User: Here are the target, leucyl/phenylalanyl-tRNA--protein transferase from a Rhodobiaceae bacterium, and an 88-residue minibinder.

Target: MPSTPLHTHNTPLSSDIILNAYKIGLFPMADSYTSSTINWIEPKQRGIIDLKEFHIPKKMKSLMRKNKFTIKTNTSLKAVINLCASVDNRKTNTWINKDIINCYAELGRSNICHCIECWYNEDLVGGLYGITIGKAFFGESMFSLVDNASKIALLSLGIILIKYNFKFIDTQFITKHLTQFGAKEIDKEDYIKLLNISIKNHNNFFKLPTDMTSSDLLHEFNQIS

Starting binder: FDPEAKRLAAENPDEQAVPIPHEAYVFQLPVAEAVAAEAERRGLSYSDPADRAELQRRFEEELRRRHPDMTPEEFEAALHLRDLRLSR

This is the structural model for those sequences.
């Protein structure tokens, strides 16, 4: 634990502290949802989706063509953050706490934290959020209330980021189901090289696409790929 | 990012990542900024081996001056973060 009697854990967390950590390959992890104790995590192997290797499986293309999800960005960030925390709140496995959430909400007001929203009819049924620095997107969390909604949100994010010439999505770690979309692990040294190249361009532009169905986004991807 | 990845990381933390104490990170951040500003003022380059060694020494000196009560673990973590910055 980082705190001792002489080293109190009362140094306030701030959005600048979080941003500077991402710039050197760290990310915050709370001990639990209710804990104020934070560690800064340096993965030995970093999960990424390199956007040159971004892949939409045939099964997911079929779902995107058939599903009438409306994709929106940055219209409901607070709801997305809260839904991610709620779905992810198994009380024992969360790494985000209220202090970290408040920093991400502040970064949303500064147009640094962004969300992808997956709407079915008028219901928000899936989404994700993360922060941008230069041409890197650091994924924070995602949720799904109906099958595949978070996957469609992730694939929609990938399409949008390719359009804006981003380099990669940071996933921190990898999972089996992310590999189907082109996710891989790279060692820490290679990650830092990729990170440095990606963040030196200070273009935090992340425009809201026209409200589009998942089918419309797939059509756009096919034209740019 | 993926909730499943968060669960897996929590189960095997030492095998997947190095945790850095909060105080080590937050204490070194202003020191890194101050030393970078000093490098600019003095015309020192991190790419020159002699200048790099001088800036490393200045970082250690300034870190100890500002935070004499750092634990050995925190101090070593802060030096690791200095070296991460220099790999840029």
């Amino acid at each position: 634990m980082p705190s001792t009697p002489l080293h109190t854990h009362n140094t306030p967390l701030s959005s600048d502290i979080i941003l500077n950590a991402y710039k050197i390959g760290l990310f915050p992890m709370a001990d639990s949802y209710t804990s104020s104790t934070i560690n800064w995590i340096e993965p030995k192997q970093r999960g990424i989706i390199d956007l040159k290797e971004f892949h939409i499986p045939k099964k997911m293309k079929s779902l995107m063509r058939k599903n009438k999800f409306t994709i929106k960005t940055n219209t409901s960030l607070k709801a997305v953050i809260n839904l991610c925390a709620s779905v992810d709140n198994r009380k024992t496995n969360t790494w985000i706490n209220k202090d970290i959430i408040n920093c991400y909400a502040e970064l949303g007001r500064s147009n640094i934290c962004h969300c992808i929203e997956c709407w079915y009819n008028e219901d928000l049924v899936g989404g994700l959020y993360g922060i941008t620095i230069g041409k890197a997107f650091f994924g924070e969390s995602m949720f799904s209330l109906v099958d595949n909604a978070s996957k469609i949100a992730l694939l929609s994010l990938g399409i949008i980021l390719i359009k804006y010439n981003f380099k990669f999505i940071d996933t921190q770690f990898i999972t089996k189901h992310l590999t189907q979309f082109g996710a891989k692990e790279i060692d820490k040294e290679d990650y830092i090289k990729l990170l440095n190249i990606s963040i030196k361009n200070h273009n935090n532009f992340f425009k809201l696409p026209t409200d589009m169905t998942s089918s419309d986004l797939l059509h756009e991807f096919n034209q740019i790929s | 990012f993926d909730p499943e990845a968060k669960r897996l990381a929590a189960e095997n933390p030492d095998e997947q990542a190095v945790p850095i104490p909060h105080e080590a990170y937050v204490f070194q951040l202003p020191v890194a900024e101050a030393v970078a500003a000093e490098a600019e003022r003095r015309g020192l380059s991190y790419s020159d081996p002699a200048d790099r060694a001088e800036l490393q020494r200045r970082f250690e000196e300034e870190l100890r001056r500002r935070h004499p009560d750092m634990t050995p673990e925190e101090f070593e973590a802060a030096l690791h973060l200095r070296d991460l910055r220099l790999s840029r």

How does the binder sit?

Reply: Its Phe1 nestles among target Leu128, Met142, Leu154 and Thr171. A short binder strand pairs with the target backbone at Trp40 and Glu42, its second helix covers target Ile17, Ala21 and Trp40, and its C-terminal end reaches target Ile24 and Asn196. All structures and outcomes here are computed predictions, untested by experiment.

User: Binder Arg88 lies against target Asn196 and hydrogen-bonds to it. Is binding gained or reduced with Arg88Met?

Reply: Gained, the predictions say. Met88 keeps a hydrogen bond to Asn196 through its backbone and adds contact with target Ile24 and Ile192, as does binder Leu84. A flexible nonpolar side chain probably suits these isoleucines better than a charged one. This variant becomes the running best.

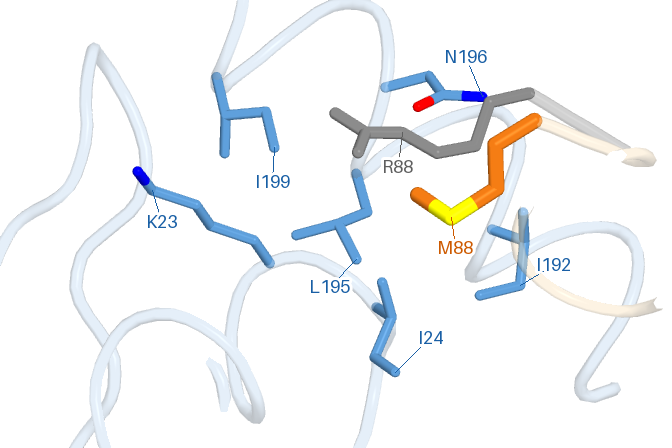
Arg88Met near target Ile24, Ile192 and Asn196, with the old side chain gray, the new one orange and target residues blue. In every panel, a dashed line is a polar contact in that particular model; the text follows the consensus of the predictions, so the two can differ.

User: Binder Glu15 grazes target Lys44, and Ala17 skims target residues 41–44 and Phe173. What happens to binding in the Glu15Lys+Ala17Asn variant?

Reply: It likely stays put, so neither is kept. Lys15 gains a salt bridge to target Glu185 and a backbone bond to Lys44, while Asn17 meets Glu42 and Lys44. Binder Gln16 and Val18 lose their backbone pairing, perhaps cancelling those gains.

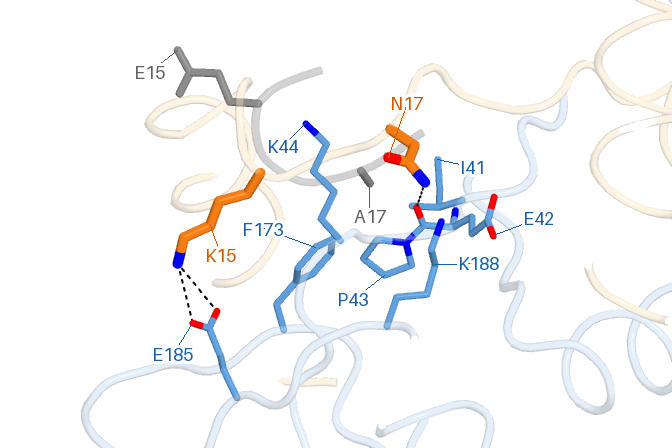
Glu15Lys+Ala17Asn with target Glu42, Lys44 and Glu185.

User: Binder Asp14 bonds to target Lys44 through its backbone, and Phe27 just brushes target Thr11. What is the expected binding outcome of Asp14Phe+Phe27Leu?

Reply: Probably unchanged binding, and the running best stands. Phe14 loses that bond, and Leu27 remains as peripheral as its predecessor. Neither position appears to contribute much.

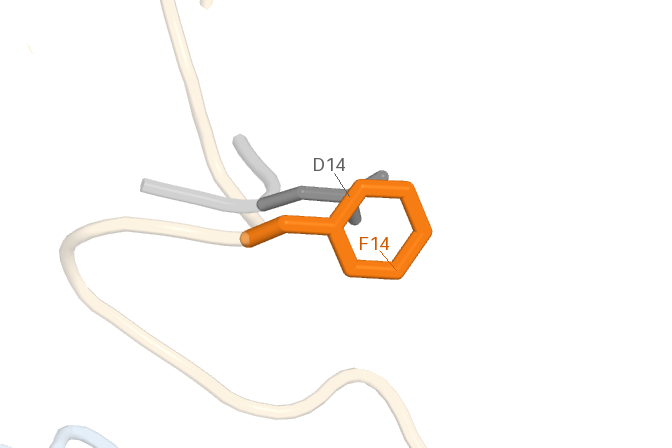
Asp14Phe, with no target residue near enough to draw.

User: Binder Lys6 rests on target Trp95, forms a salt bridge with Asp88 and bonds to the Glu140 backbone. Does Lys6Arg sacrifice binding strength?

Reply: No, predicted strength is preserved, though without a gain to keep. Arg6 stays on Trp95 and makes its salt bridge with Glu140 instead, apparently an even exchange.

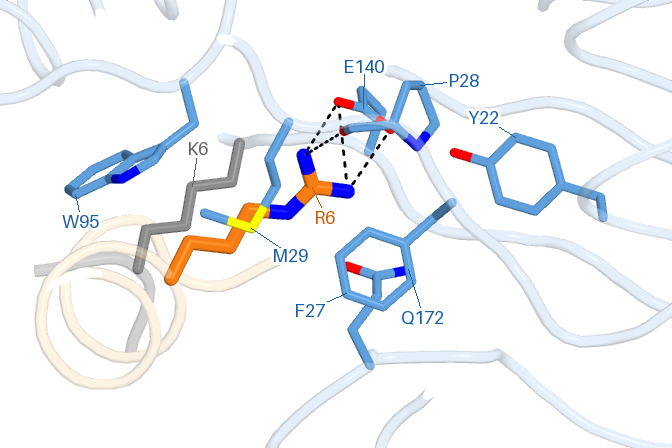
Lys6Arg beside target Trp95 and Glu140.

User: Binder Ala5 lightly contacts target Trp95 and residues 173–175, while His80 leans on and hydrogen-bonds to target Glu42. Is binding gained or reduced with Ala5Arg+His80Met?

Reply: Sharply reduced, by prediction, and the binder cannot be placed reliably. Arginine may crowd a spot that suits alanine, and methionine cannot replace histidine's hydrogen bond. Either could be responsible.

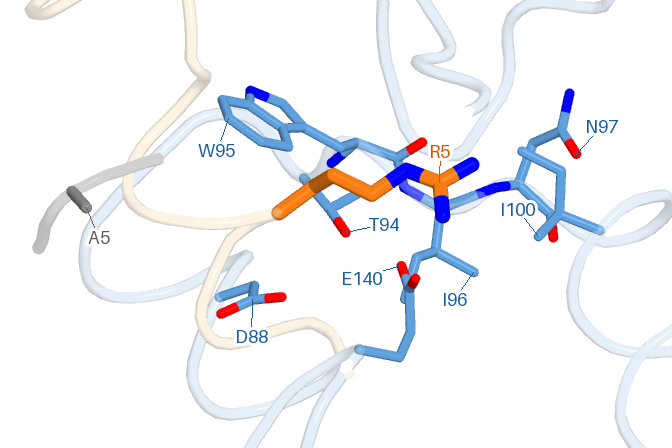
Ala5Arg laid onto the earlier design's pose, near target Asp88, Trp95 and Glu140.

User: Binder Ile20 sits against target Trp40 and pairs with its backbone. Tyr25 contacts target Ile17, Ala21, Leu26 and Trp40, bonding to the backbones of the first two. What happens to binding in the Ile20Met+Tyr25Phe variant?

Reply: It likely goes down a long way. Met20 keeps the backbone pairing but loses its packing against Trp40. Phe25 keeps the ring contacts but has no hydroxyl for the hydrogen bonds. Both losses plausibly matter, though this variant cannot separate them.

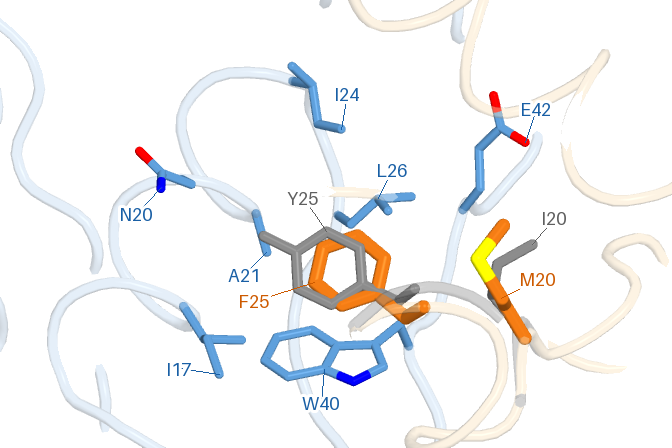
Ile20Met+Tyr25Phe among target Ile17, Ala21, Leu26 and Trp40.

User: Binder Phe1 fills the pocket lined by target Leu128, Met142 and Leu154, with backbone bonds to Thr171 and Gln172. Ile20, again, lies on target Trp40. What is the expected binding outcome of Phe1Arg+Ile20Val?

Reply: Probably diminished binding. Arg1 finds no lasting partner, the binder moves, and its Asp2 lets go of target Thr175 and His177. Val20 retains isoleucine's contacts, so I suspect the charge replacing a ring in a largely nonpolar pocket, although that mutation is not isolated.

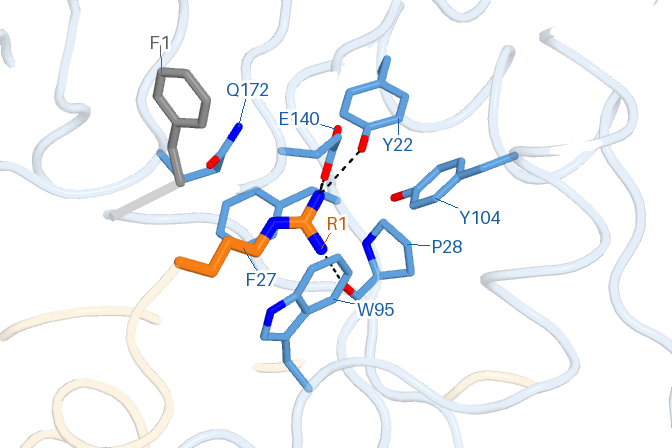
Phe1Arg with target Phe27, Trp95, Glu140 and Gln172.

User: Binder His22 lies against target Trp40 and hydrogen-bonds to it and to the Thr11 backbone. Leu81 grazes target Ile24 and Leu26. Does His22Met+Leu81Ser sacrifice binding strength?

Reply: Yes, much of the predicted strength is sacrificed, and no dependable arrangement emerges. Methionine lacks the ring nitrogens for those bonds, while serine shrinks a nonpolar side chain that may also support the binder's fold. Their shares are unclear.

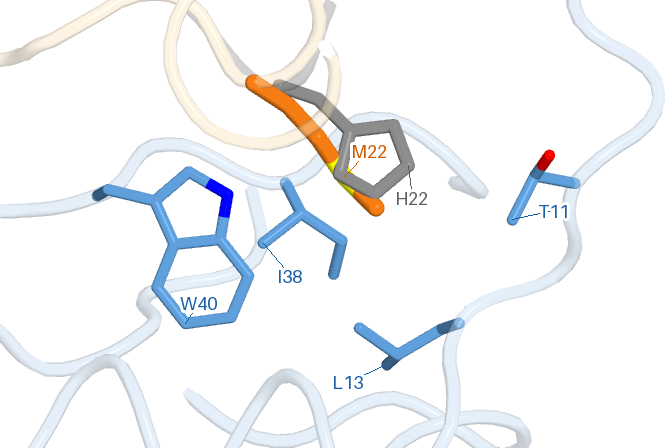
His22Met near target Thr11, Ile38 and Trp40.

User: Binder Glu23 skims target His9 and Asn10, and Leu84 contacts target Ile24 and Ile192. Is binding gained or reduced with Glu23Asp+Leu84Trp?

Reply: Reduced, in the predictions. Asp23 bonds to target Thr11. Trp84 leaves Ile24, touching Lys188, Glu189 and Ile192, and binder Met88 loses target Asn196. The large ring may unsettle this corner, though Asp23 could contribute.

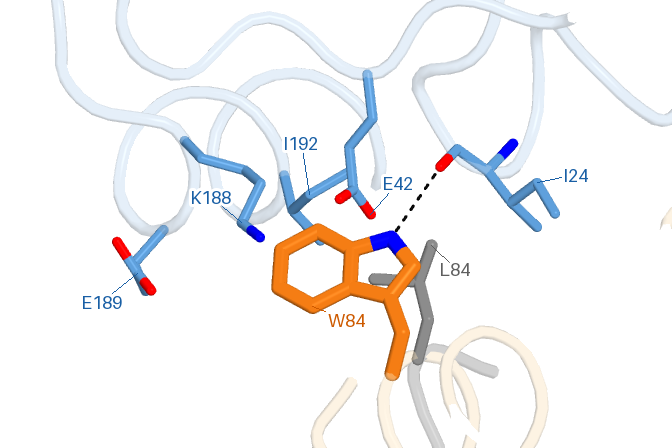
Leu84Trp with target Ile24, Lys188, Glu189 and Ile192.

User: Binder Pro21 brushes target Asn39 and Trp40, and Glu23 is only loosely near target His9 and Asn10. What happens to binding in the Pro21Glu+Glu23Ala variant?

Reply: It likely falls steeply, leaving the binder's placement uncertain. Such light contacts don't explain that. Proline's rigidity may set the turn between binder Ile20 and His22, but the loss of Glu23 could also matter.

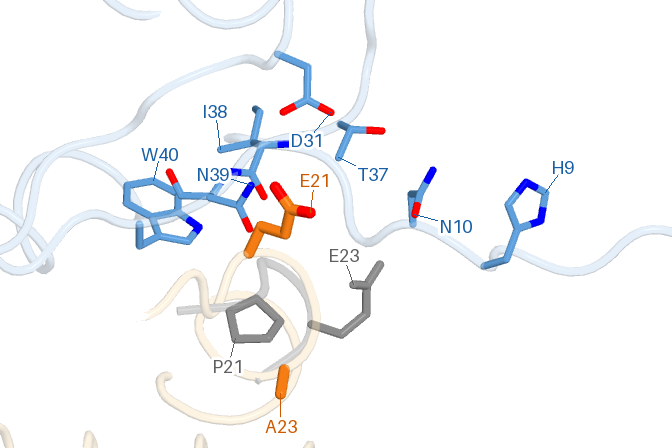
Pro21Glu+Glu23Ala laid onto the earlier design's pose, near target His9, Asn10, Asn39 and Trp40.

User: Binder Tyr25 has its ring among target Ile17, Ala21, Leu26 and Trp40, with hydrogen bonds to the target backbone. What is the expected binding outcome of Tyr25Pro?

Reply: Probably greatly diminished binding, with no trustworthy model of the complex. Proline removes both the aromatic ring and the hydroxyl, and lacks a backbone NH, so it may distort the helix too.

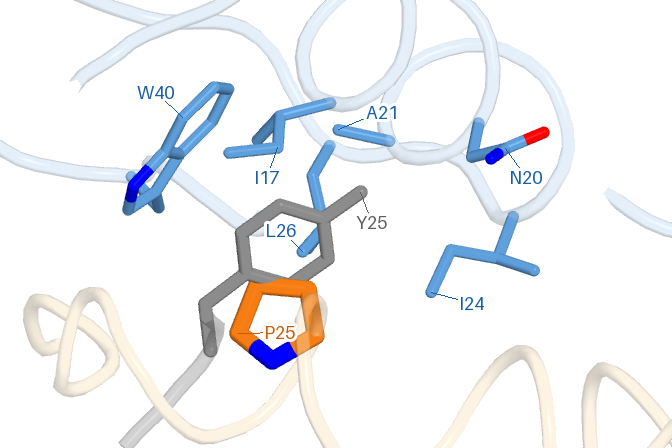
Tyr25Pro among target Ile17, Ala21, Leu26 and Trp40.

User: Back to binder Lys6, which touches target Asp88, Trp95 and Glu140. Does Lys6Gln sacrifice binding strength?

Reply: No, modelled strength is preserved, and the running best stays. Gln6 keeps only the Trp95 contact, suggesting that a positive charge is dispensable here.

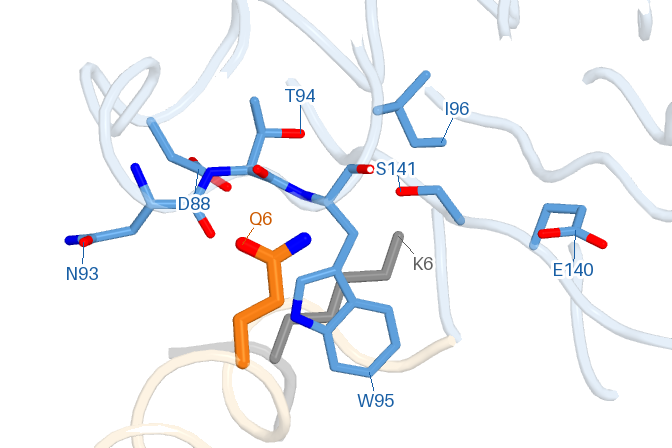
Lys6Gln near target Asp88, Trp95 and Glu140.

User: Binder Glu4 rests against target Thr175, and Ala17 skims target residues 41–44 and Phe173. Is binding gained or reduced with Glu4His+Ala17Ser?

Reply: Neither; it's predicted to be unchanged, so both are dropped. His4 makes no persistent contact, and Ser17 sits much as alanine does. Glu4 seems expendable, and serine is probably small enough to fit.

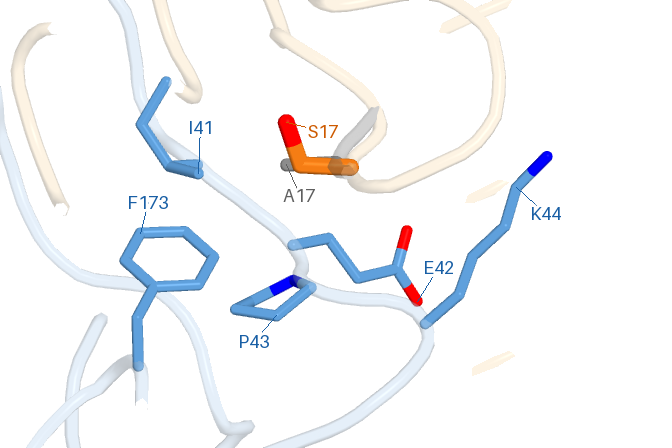
Ala17Ser beside target Ile41, Glu42, Lys44 and Phe173.

User: Binder Lys6 engages target Asp88, Trp95 and Glu140, while Glu15 hardly reaches target Lys44. What happens to binding in the Lys6His+Glu15Trp variant?

Reply: It likely goes down. His6 keeps only Trp95, and Trp15 settles against target Ile41 and Phe173. Far away, binder Leu84 and Arg85 lose target Ile192 and Ile24, respectively. Since Gln6 tolerates the same losses as His6, lost charge is an unlikely explanation; either new ring might disturb the fit.

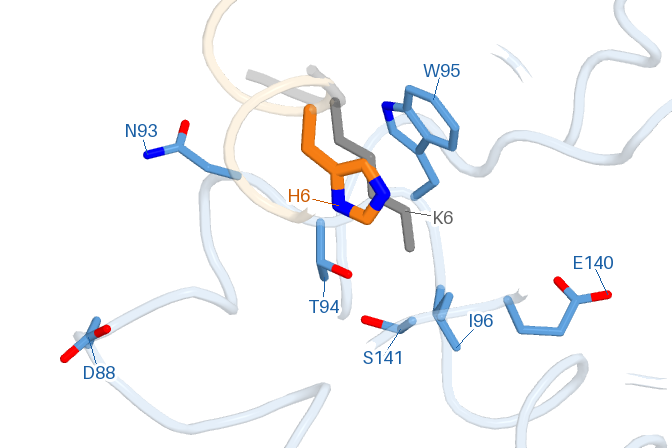
Lys6His near target Asp88, Trp95 and Glu140.

User: Binder Ile20 meets target Trp40 with both backbone and side chain. What is the expected binding outcome of Ile20Thr alone?

Reply: Probably much weaker binding. Thr20 keeps the backbone pairing but no longer presses against Trp40, and binder Arg85 loses target Ile24. Threonine is branched like isoleucine, but smaller and polar, so nonpolar contact with the tryptophan seems essential. Met20 loses that contact too.

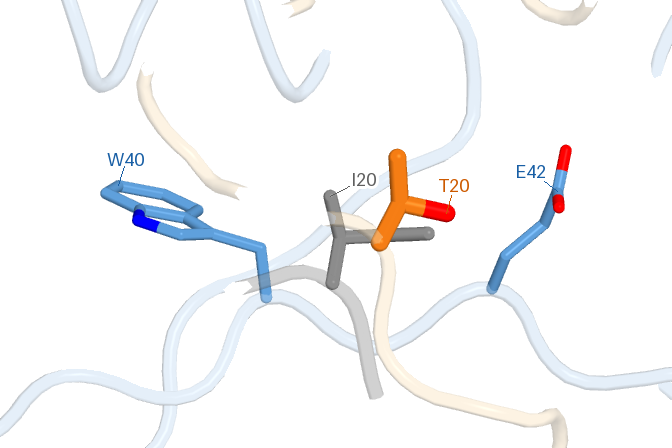
Ile20Thr beside target Trp40 and Glu42.

User: Binder Pro19 contacts target Asn39, and Leu84 lies against target Ile24 and Ile192. Does Pro19Gln+Leu84Val sacrifice binding strength?

Reply: No, predicted strength improves, and both mutations join Met88 in the running best. Gln19 contacts target Ile41, while Val84 only brushes Ile24, Glu42 and Ile192. Replacing proline may relax the strand, or valine may ease crowding, but neither can be credited alone.

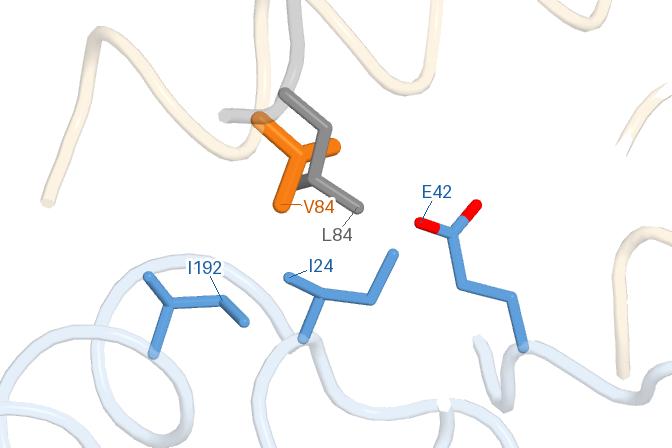
Leu84Val with target Ile24, Glu42 and Ile192.

User: Binder Ala17 grazes target residues 41–44, and Glu23 now hydrogen-bonds to target Thr11. Is binding gained or reduced with Ala17Leu+Glu23Tyr?

Reply: Greatly reduced, by prediction. Leu17 contacts target Ile41 and Phe173, and Tyr23 exchanges the Thr11 bond for contact with target His7. Binder Asp14, Leu29 and Met88 all lose interactions, suggesting that added bulk at one or both sites shifts the binder.

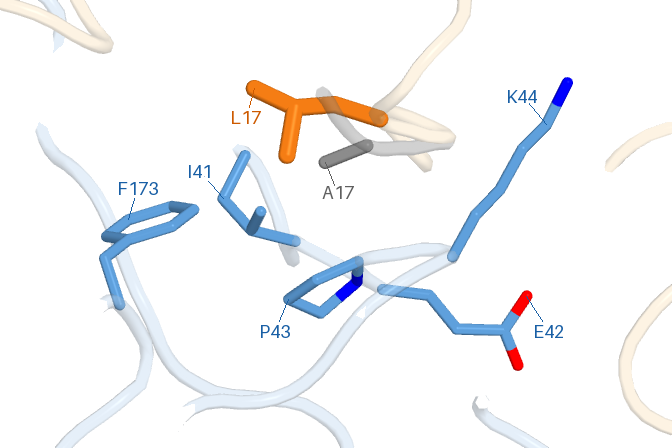
Ala17Leu beside target Ile41, Lys44 and Phe173.

User: Binder Arg7 makes only glancing contact with target Lys91. What happens to binding in the Arg7Glu variant?

Reply: It likely stays put, so the mutation isn't kept. Glu7 lies against Lys91 without forming a salt bridge. Opposite charges may offer little at what is probably an exposed edge.

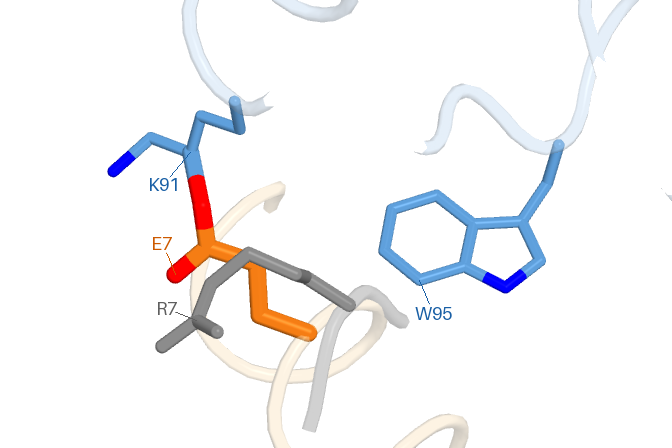
Arg7Glu near target Lys91 and Trp95.

User: Which design is best overall?

Reply: Pro19Gln+Leu84Val+Arg88Met, which has a confidently modelled interface and is predicted to bind far better than the start.

Its sequence: FDPEAKRLAAENPDEQAVQIPHEAYVFQLPVAEAVAAEAERRGLSYSDPADRAELQRRFEEELRRRHPDMTPEEFEAALHLRDVRLSM

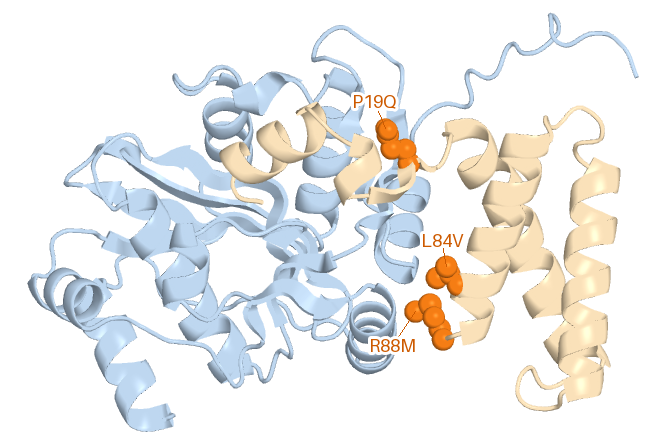
The whole final complex, with the target pale blue, the binder pale orange and side chains differing from the start as orange spheres.

User: What does this target want from a binder?

Reply: The predictions favor a strand paired with target Trp40, Glu42 and Lys44, with binder Ile20 giving nonpolar contact to Trp40 and Tyr25 supplying both ring and hydroxyl by target Ile17 and Ala21. They also favor nonpolar Met88 against target Ile24 and Ile192, and Gln19 together with Val84.

Evidence from paired mutations, which is less certain, supports aromatic Phe1 in its pocket, hydrogen-bonding His22 and His80, small Ala5, rigid Pro21 and nonpolar Leu81. Binder position 6 accepts lysine, arginine or glutamine against target Trp95, and positions 4, 7, 14 and 27 look tolerant.

The predictions argue against threonine at binder position 20 and proline at 25, and more tentatively against charge at 1 and bulky replacements at 5, 15, 17, 23 or 84, whose new contacts can come at the expense of existing ones.